# Point mutations in a minibinder against a transketolase C-terminal domain-containing protein

The target is a transketolase C-terminal domain-containing protein from Alteromonadaceae.

Target sequence: GVTPDEAMTALEIGKSRTCRETAKDKSESVAILNFGCLLPYALEAAEAIDATVIDMRFIKPLDGDAVLKAANEHSALITLEDGCIMGGAGSAVLEHLQQNGVLKAVKMLGLPDSFILQGTQQEMYKEHGLDAEGIIAAAKSLIG

Starting minibinder sequence: GVSINIITDGDDETYMSVYSPEEDGLKVTPEYDEEKDVLIANIYVDDELEAEVEISKDPKHFVKGVKKIRKALEEVYERNDIPYDFNAASAN

This is the structural model for those sequences.
Amino acid sequence: GVTPDEAMTALEIGKSRTCRETAKDKSESVAILNFGCLLPYALEAAEAIDATVIDMRFIKPLDGDAVLKAANEHSALITLEDGCIMGGAGSAVLEHLQQNGVLKAVKMLGLPDSFILQGTQQEMYKEHGLDAEGIIAAAKSLIG
Amino acid sequence: GVSINIITDGDDETYMSVYSPEEDGLKVTPEYDEEKDVLIANIYVDDELEAEVEISKDPKHFVKGVKKIRKALEEVYERNDIPYDFNAASAN
Repeated sequence: GVTPDEAMTALEIGKSRTCRETAKDKSESVAILNFGCLLPYALEAAEAIDATVIDMRFIKPLDGDAVLKAANEHSALITLEDGCIMGGAGSAVLEHLQQNGVLKAVKMLGLPDSFILQGTQQEMYKEHGLDAEGIIAAAKSLIG
Repeated sequence: GVSINIITDGDDETYMSVYSPEEDGLKVTPEYDEEKDVLIANIYVDDELEAEVEISKDPKHFVKGVKKIRKALEEVYERNDIPYDFNAASAN
């Protein structure tokens, strides 16, 4: 069987990890590409809407093969990042899609550059649609 | 080849992001029609407009919009004997 060291090496080499796979037909499906600390919200949302969740882990270097596979296997993509959108993970994903001639609908979820909220982190995420409820709404707006 | 993505971001802006390297005389340009409040992909071959594809800014129509653009591109490629490969891209 696989030793713990071999399993850990596979995770490090992979850079990204598929955490959930949709059972939906490709034509009705969404993949959530998670960057950062919002993975629990992504998984909660994905359970409700039956979405694929990929924990991308790194913006740089981007796991570009995972991005292309997700684009090929799903009708729409959601990028989810816990920081500001400008110059962030969603932009890196878009750039990679463009370099590879991909046609895809993409919803980018993250914080606006010009805004720092007073209040709890949880309240900030909810206000900007980054909690599970917000992610569910974003997915439904893309596929109905 | 050409890449066209319909994007909405955290500031609720919806736009069409186009990468068009102008291969085989093919060029795609984005346009916003203020009167209809729609996005348009204009597809040219050798500076002649071959197709014009209107896309709703309503996110629930984005997947359909991408499929519509893909179909139009395929038809333009075929009419002009331009080889193409969209296997890495899928919309519904």

All structures and binding outcomes described here are computational predictions, not measurements.

## Step 1: D11N

Binder Asp11, in the loop after the first strand, only grazes target Pro112. Binding is evaluated for D11N, which is predicted to help.

Asn11 rests against target Asp113 and hydrogen bonds to both its side chain and its backbone. Binder Asp9 also gains contact with target Met108, and binder Phe62 with target Ala105. The amide probably suits this site because it offers a hydrogen bond donor to an acidic neighbour that aspartate would repel. D11N enters the baseline.

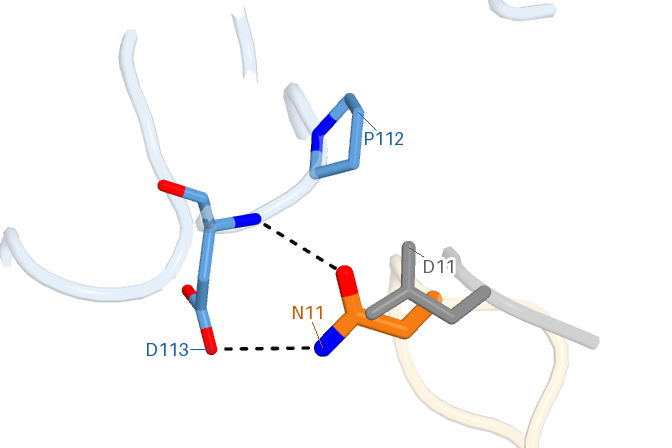
D11N beside target Pro112 and Asp113, with the old side chain in gray, the new one in orange and target residues in blue. Dashes in these pictures mark polar contacts in a single prediction; the description keeps to bonds found in a majority of the models.

## Step 2: K67Y

K67Y replaces a lysine in the binder's first helix that lightly brushes target Ser27. This variant is predicted to bind more weakly than the baseline.

Tyr67 finds no lasting partner on the target. Backbone hydrogen bonds appear from binder Ala89 to target Asn72 and from binder Ala91 to target Lys26, so the contacts do not readily explain the loss. Lys67 is retained.

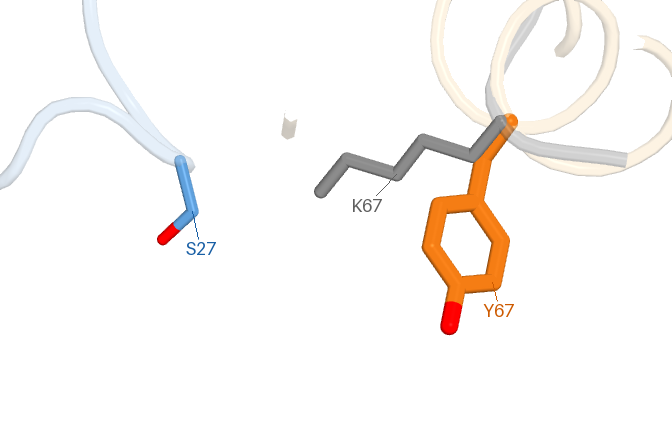
K67Y shown with target Ser27.

## Step 3: V63W

Binder Val63, in the same helix, sits against target Ser75. Following V63W, the binder is expected to bind the target far more weakly.

The variant cannot be placed reliably on the target, leaving its contacts unknown. A plausible reading is that the indole ring is too large for a space that accommodates valine. The mutation is discarded.

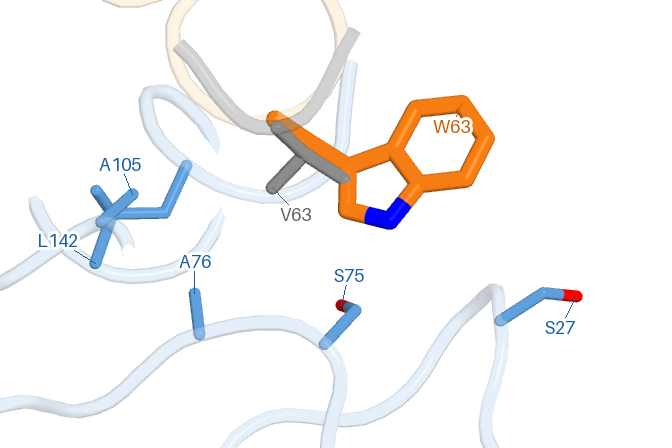
V63W with target Ser27, Ser75, Ala76, Ala105 and Leu142.

## Step 4: V66Y

Binder Val66, also in the first helix, lies against Leu103, Lys104 and Ala105 of a target strand. Relative to the baseline, V66Y sharply lowers predicted affinity.

No dependable bound arrangement emerges. As at position 63, a bulky aromatic side chain may prevent the helix from settling close to the target. Val66 stays.

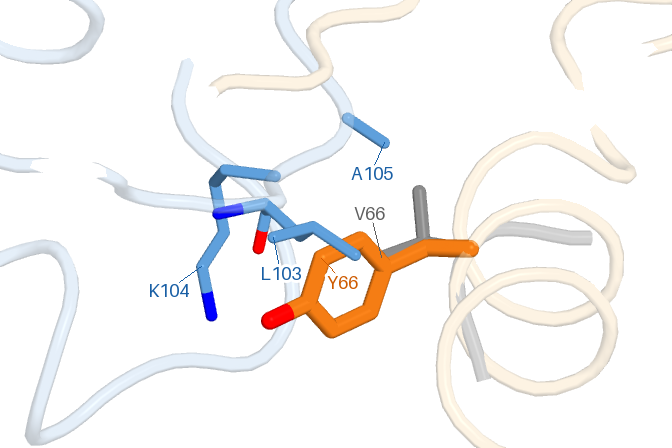
V66Y laid onto the baseline pose, with target Leu103, Lys104 and Ala105.

## Step 5: I6L

Ile6, in the binder's first strand, forms backbone hydrogen bonds with the backbone of target Lys104 and Val106, pairing the strands across the interface. Evaluation of I6L shows that it greatly helps modelled binding.

Leu6 keeps the same hydrogen bonds, and neighbouring binder Ile7 gains contact with target Val106. In the helix, binder Pro59 loses contact with target Ser141, and binder Phe62 with target Ala105 and Leu142. These changes do not obviously account for so large a gain, although leucine's different branching may let the strand and helix seat more comfortably. I6L is carried forward with D11N.

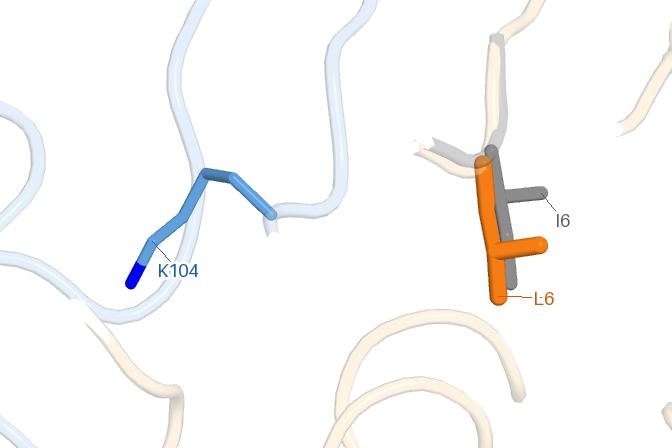
I6L shown with target Lys104.

## Step 6: T8I

T8I lies further along the first strand, where binder Thr8 pairs with the backbone of target Val106 and Met108 and leans on target Lys107. The variant is computed to bind more strongly than the baseline.

Ile8 preserves all of these interactions. Elsewhere, binder Phe86 picks up contact with target Leu103 and binder Asn92 with target Lys26, while binder Asp9 parts from target Met108. Isoleucine keeps the β-branching that suits a strand, and its larger nonpolar surface may fit better against the aliphatic part of Lys107. The baseline now carries D11N, I6L and T8I.

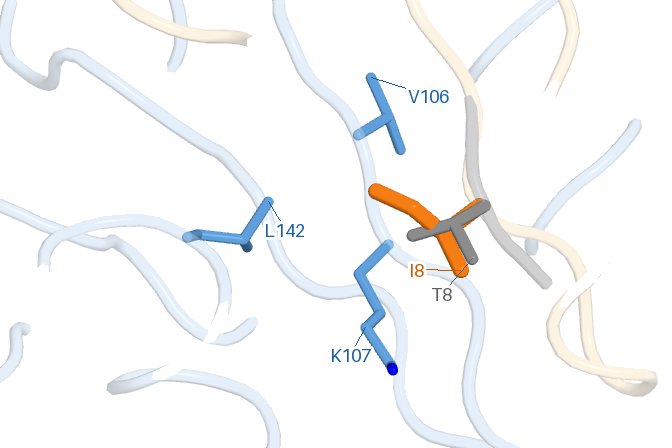
T8I with target Val106, Lys107 and Leu142.

## Step 7: F86Y

Phe86, in the binder's C-terminal loop, rests on target Leu103. After F86Y, the binder is predicted to hold the target about as strongly as before.

Tyr86 makes no persistent contact with the target, and binder Asn92 loses its contact with target Lys26. That these losses cost so little suggests that neither interaction contributes much. The baseline keeps Phe86.

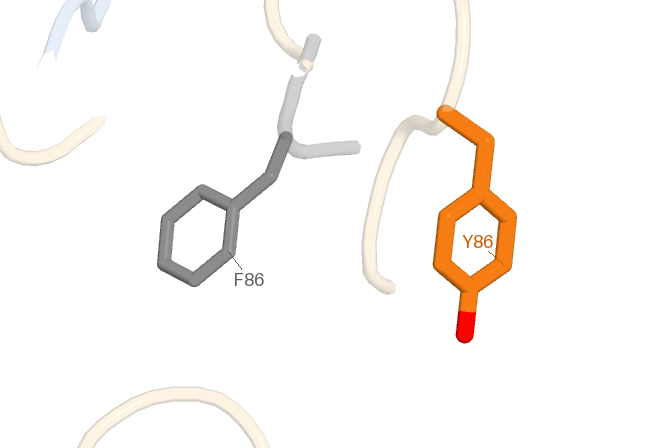
F86Y with the baseline binder laid onto the new pose and no target residue close enough to be drawn.

## Step 8: D12E

Asp12, in the binder's second strand, forms a salt bridge with target Lys107. Against the baseline, D12E greatly lowers computed affinity for the target.

The variant has no trustworthy placement from which to read contacts. Glutamate keeps the negative charge and adds only a methylene group, so charge alone appears insufficient. The shorter aspartate may be needed for the geometry of the salt bridge or for the local fold. Asp12 is retained.

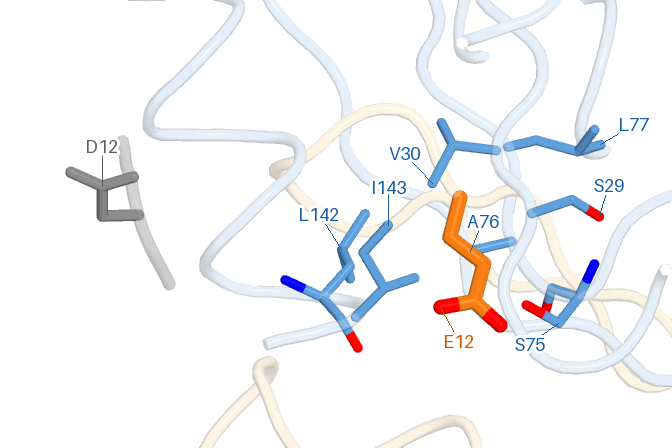
D12E laid onto the baseline pose, with target residues including Ser29, Ser75, Leu77 and Leu142.

## Step 9: L6Q

Binder Leu6 pairs through its backbone with target Lys104 and Val106. Binding is evaluated for L6Q, which is predicted to hurt it severely.

The binder shifts on the target, and Gln6 is left with only a glancing contact to target Met108. Binder Ser3 loses its hydrogen bonds to the backbone of target Leu97 and Val102, along with its contact to Gly101. Although position 6 meets the target through its backbone in the baseline, a nonpolar side chain there probably helps hold the strand in place for pairing. Leu6 stays.

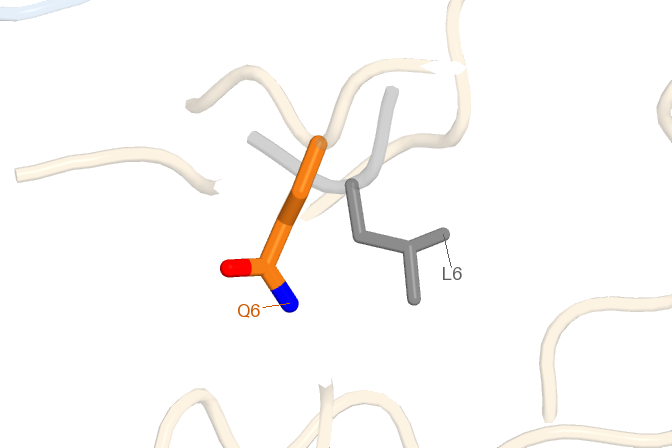
L6Q with the baseline binder laid onto the new pose and no target residue within drawing distance.

## Step 10: S90W

S90W alters the binder's C-terminal loop, where Ser90 skims target Lys26, Leu103 and Lys104. This variant is expected to bind about as strongly as the baseline.

Trp90 lies against target Leu103 and hydrogen bonds to the backbone of target Gly101. Meanwhile, binder Phe86, Ala89 and Asn92 lose their respective contacts with target Leu103, Asn72 and Lys26. The loop seems to trade one set of interactions for another of similar worth. The mutation is not adopted.

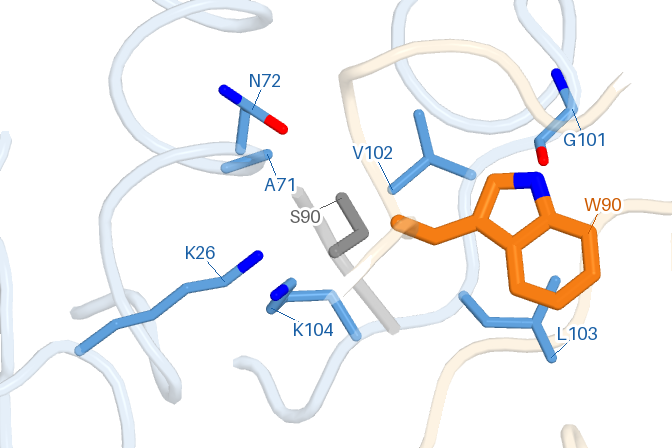
S90W with target residues including Lys26, Gly101, Leu103 and Lys104.

## Step 11: G1D

Gly1, at the binder's N-terminus, makes only marginal contact with target Gly101. Following G1D, modelled binding is about as strong as before.

Asp1 is just as loosely associated with Gly101, and binder Phe86 loses contact with target Leu103. The chain end is probably exposed enough to carry a charge without benefit or penalty. Gly1 is kept.

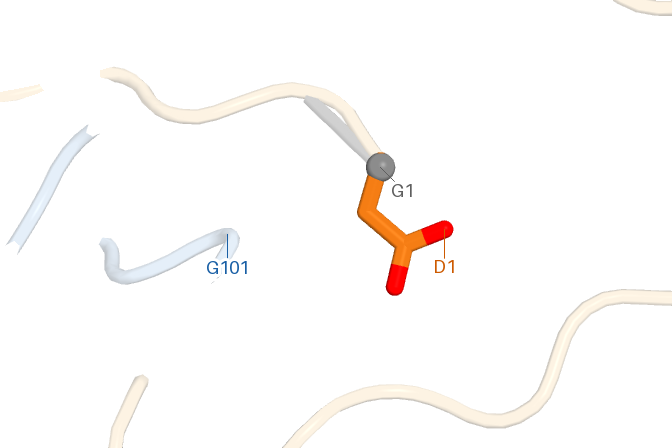
G1D shown with target Gly101.

## Step 12: N87L

Asn87, in the binder's C-terminal loop, has no consistent contact with the target. N87L keeps predicted affinity near the baseline level.

Leu87 just reaches target Asn100, while binder Ala89 loses contact with target Asn72. The added hydrophobic side chain apparently finds little surface to bury itself against. The baseline is unchanged.

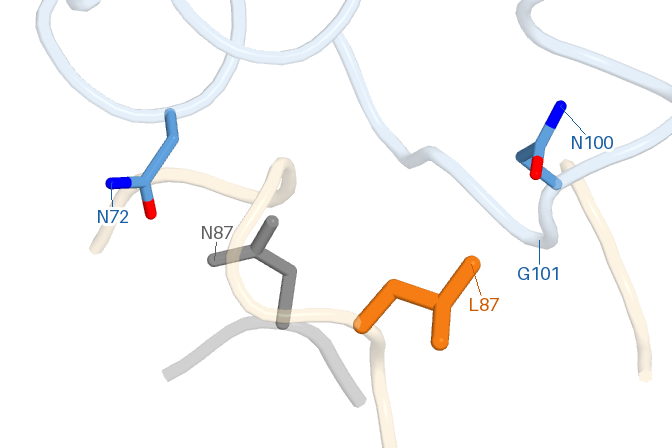
N87L with target Asn72, Asn100 and Gly101.

## Step 13: Y19K

Tyr19, in the binder's second strand, lies against Gln98 of a target helix. On evaluation, Y19K neither helps nor hurts predicted binding appreciably.

Lys19 maintains the contact with Gln98. Its long aliphatic stem may stand in for the ring, suggesting that this contact does not require aromaticity. Tyr19 remains in the baseline.

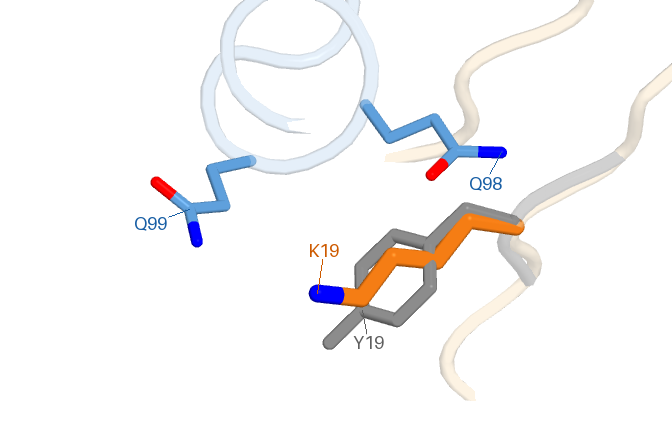
Y19K with target Gln98 and Gln99.

## Step 14: S90D

S90D puts a negative charge at binder loop position 90, where serine lightly brushes target Lys26, Leu103 and Lys104. The variant is computed to bind about as well as the baseline.

Asp90 forms no stable interaction with the target, despite the nearby lysines. Binder Phe86, Ala89 and Asn92 lose the same contacts as with S90W. The loop may be too mobile or exposed to sustain a salt bridge. Ser90 is retained.

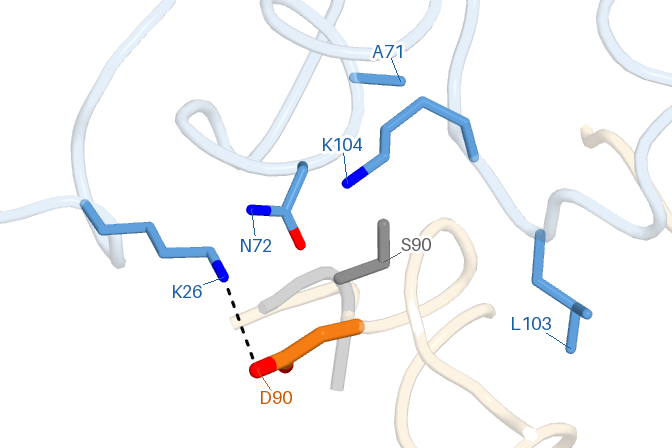
S90D with target Lys26, Ala71, Asn72, Leu103 and Lys104.

## Step 15: D12W

D12W exchanges binder Asp12, the second-strand salt bridge partner of target Lys107, for a large aromatic residue. With this mutation, the binder is predicted to bind far more weakly.

Its position on the target becomes too uncertain to assign contacts. Tryptophan cannot form the salt bridge, but glutamate also fares poorly, so the likelier lesson is that this site depends on aspartate's size and shape, perhaps together with its charge. The mutation is discarded.

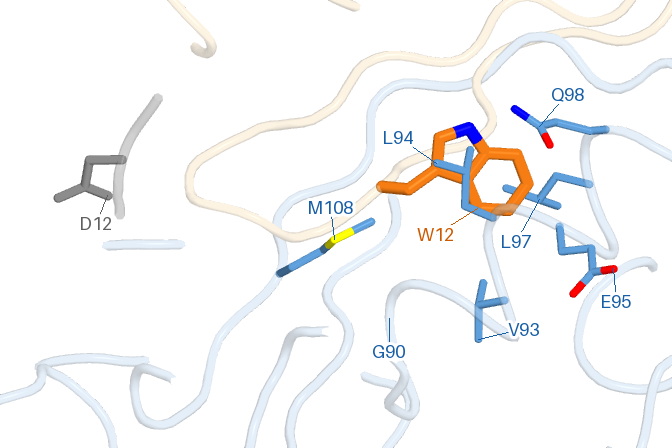
D12W laid onto the baseline pose, with target residues including Leu94, Leu97, Gln98 and Met108.

## Step 16: S90N

S90N introduces a neutral amide in place of binder Ser90, the loop residue at the fringe of target Lys26, Leu103 and Lys104. Compared with the baseline, it leaves expected affinity about the same.

Asn90 contacts target Val102. Binder Ala91 gains a backbone hydrogen bond to target Lys26, while binder Asn92 loses contact with that lysine. The similar results for serine, tryptophan, aspartate and asparagine suggest that this side chain matters little. S90N is not carried forward.

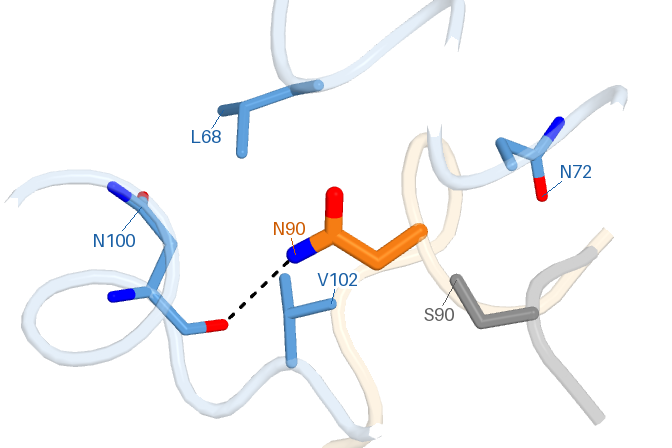
S90N with the baseline binder laid onto the new pose, showing target Leu68, Asn72, Asn100 and Val102.

## The design with I6L, T8I and D11N

The best design overall combines I6L, T8I and D11N. It is predicted to bind far better than the starting minibinder, and its interface is modelled with confidence.

Final sequence: GVSINLIIDGNDETYMSVYSPEEDGLKVTPEYDEEKDVLIANIYVDDELEAEVEISKDPKHFVKGVKKIRKALEEVYERNDIPYDFNAASAN

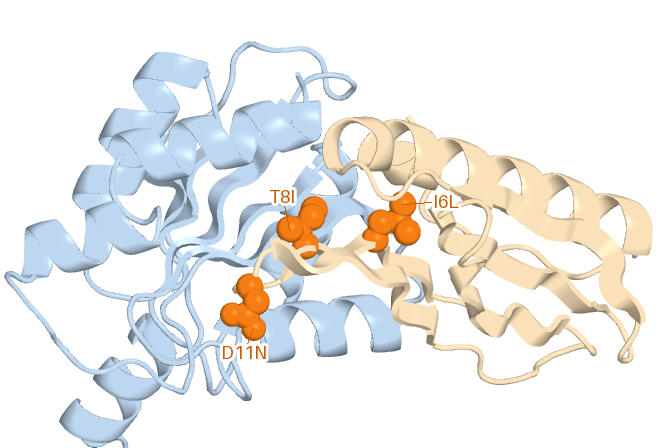
The whole final complex, with the target in pale blue, the binder in pale orange and the side chains changed by I6L, T8I and D11N as orange spheres.

The predictions favor a binder whose first strand pairs, backbone to backbone, with the target segment from Val102 to Met108. Binder positions 4, 6 and 8 carry that pairing, supported by hydrogen bonds from Ser3 and Asn5, while Ile7 covers target Leu94, Val106 and Met108. Among the residues tried, leucine is strongly preferred at position 6 and isoleucine is preferred at position 8. Just beyond the strand, the predictions favor asparagine at position 11, facing target Asp113, and aspartate at position 12, facing target Lys107. In the binder's helix, they favor compact valines at positions 63 and 66, and lysine over tyrosine at 67.

The changes to avoid are polar glutamine at position 6, large aromatics at 63 or 66, and a longer side chain at 12, even one of the same charge. The substitutions tried at binder positions 1, 19, 86, 87 and 90 are tolerated but bring no clear gain in predicted affinity.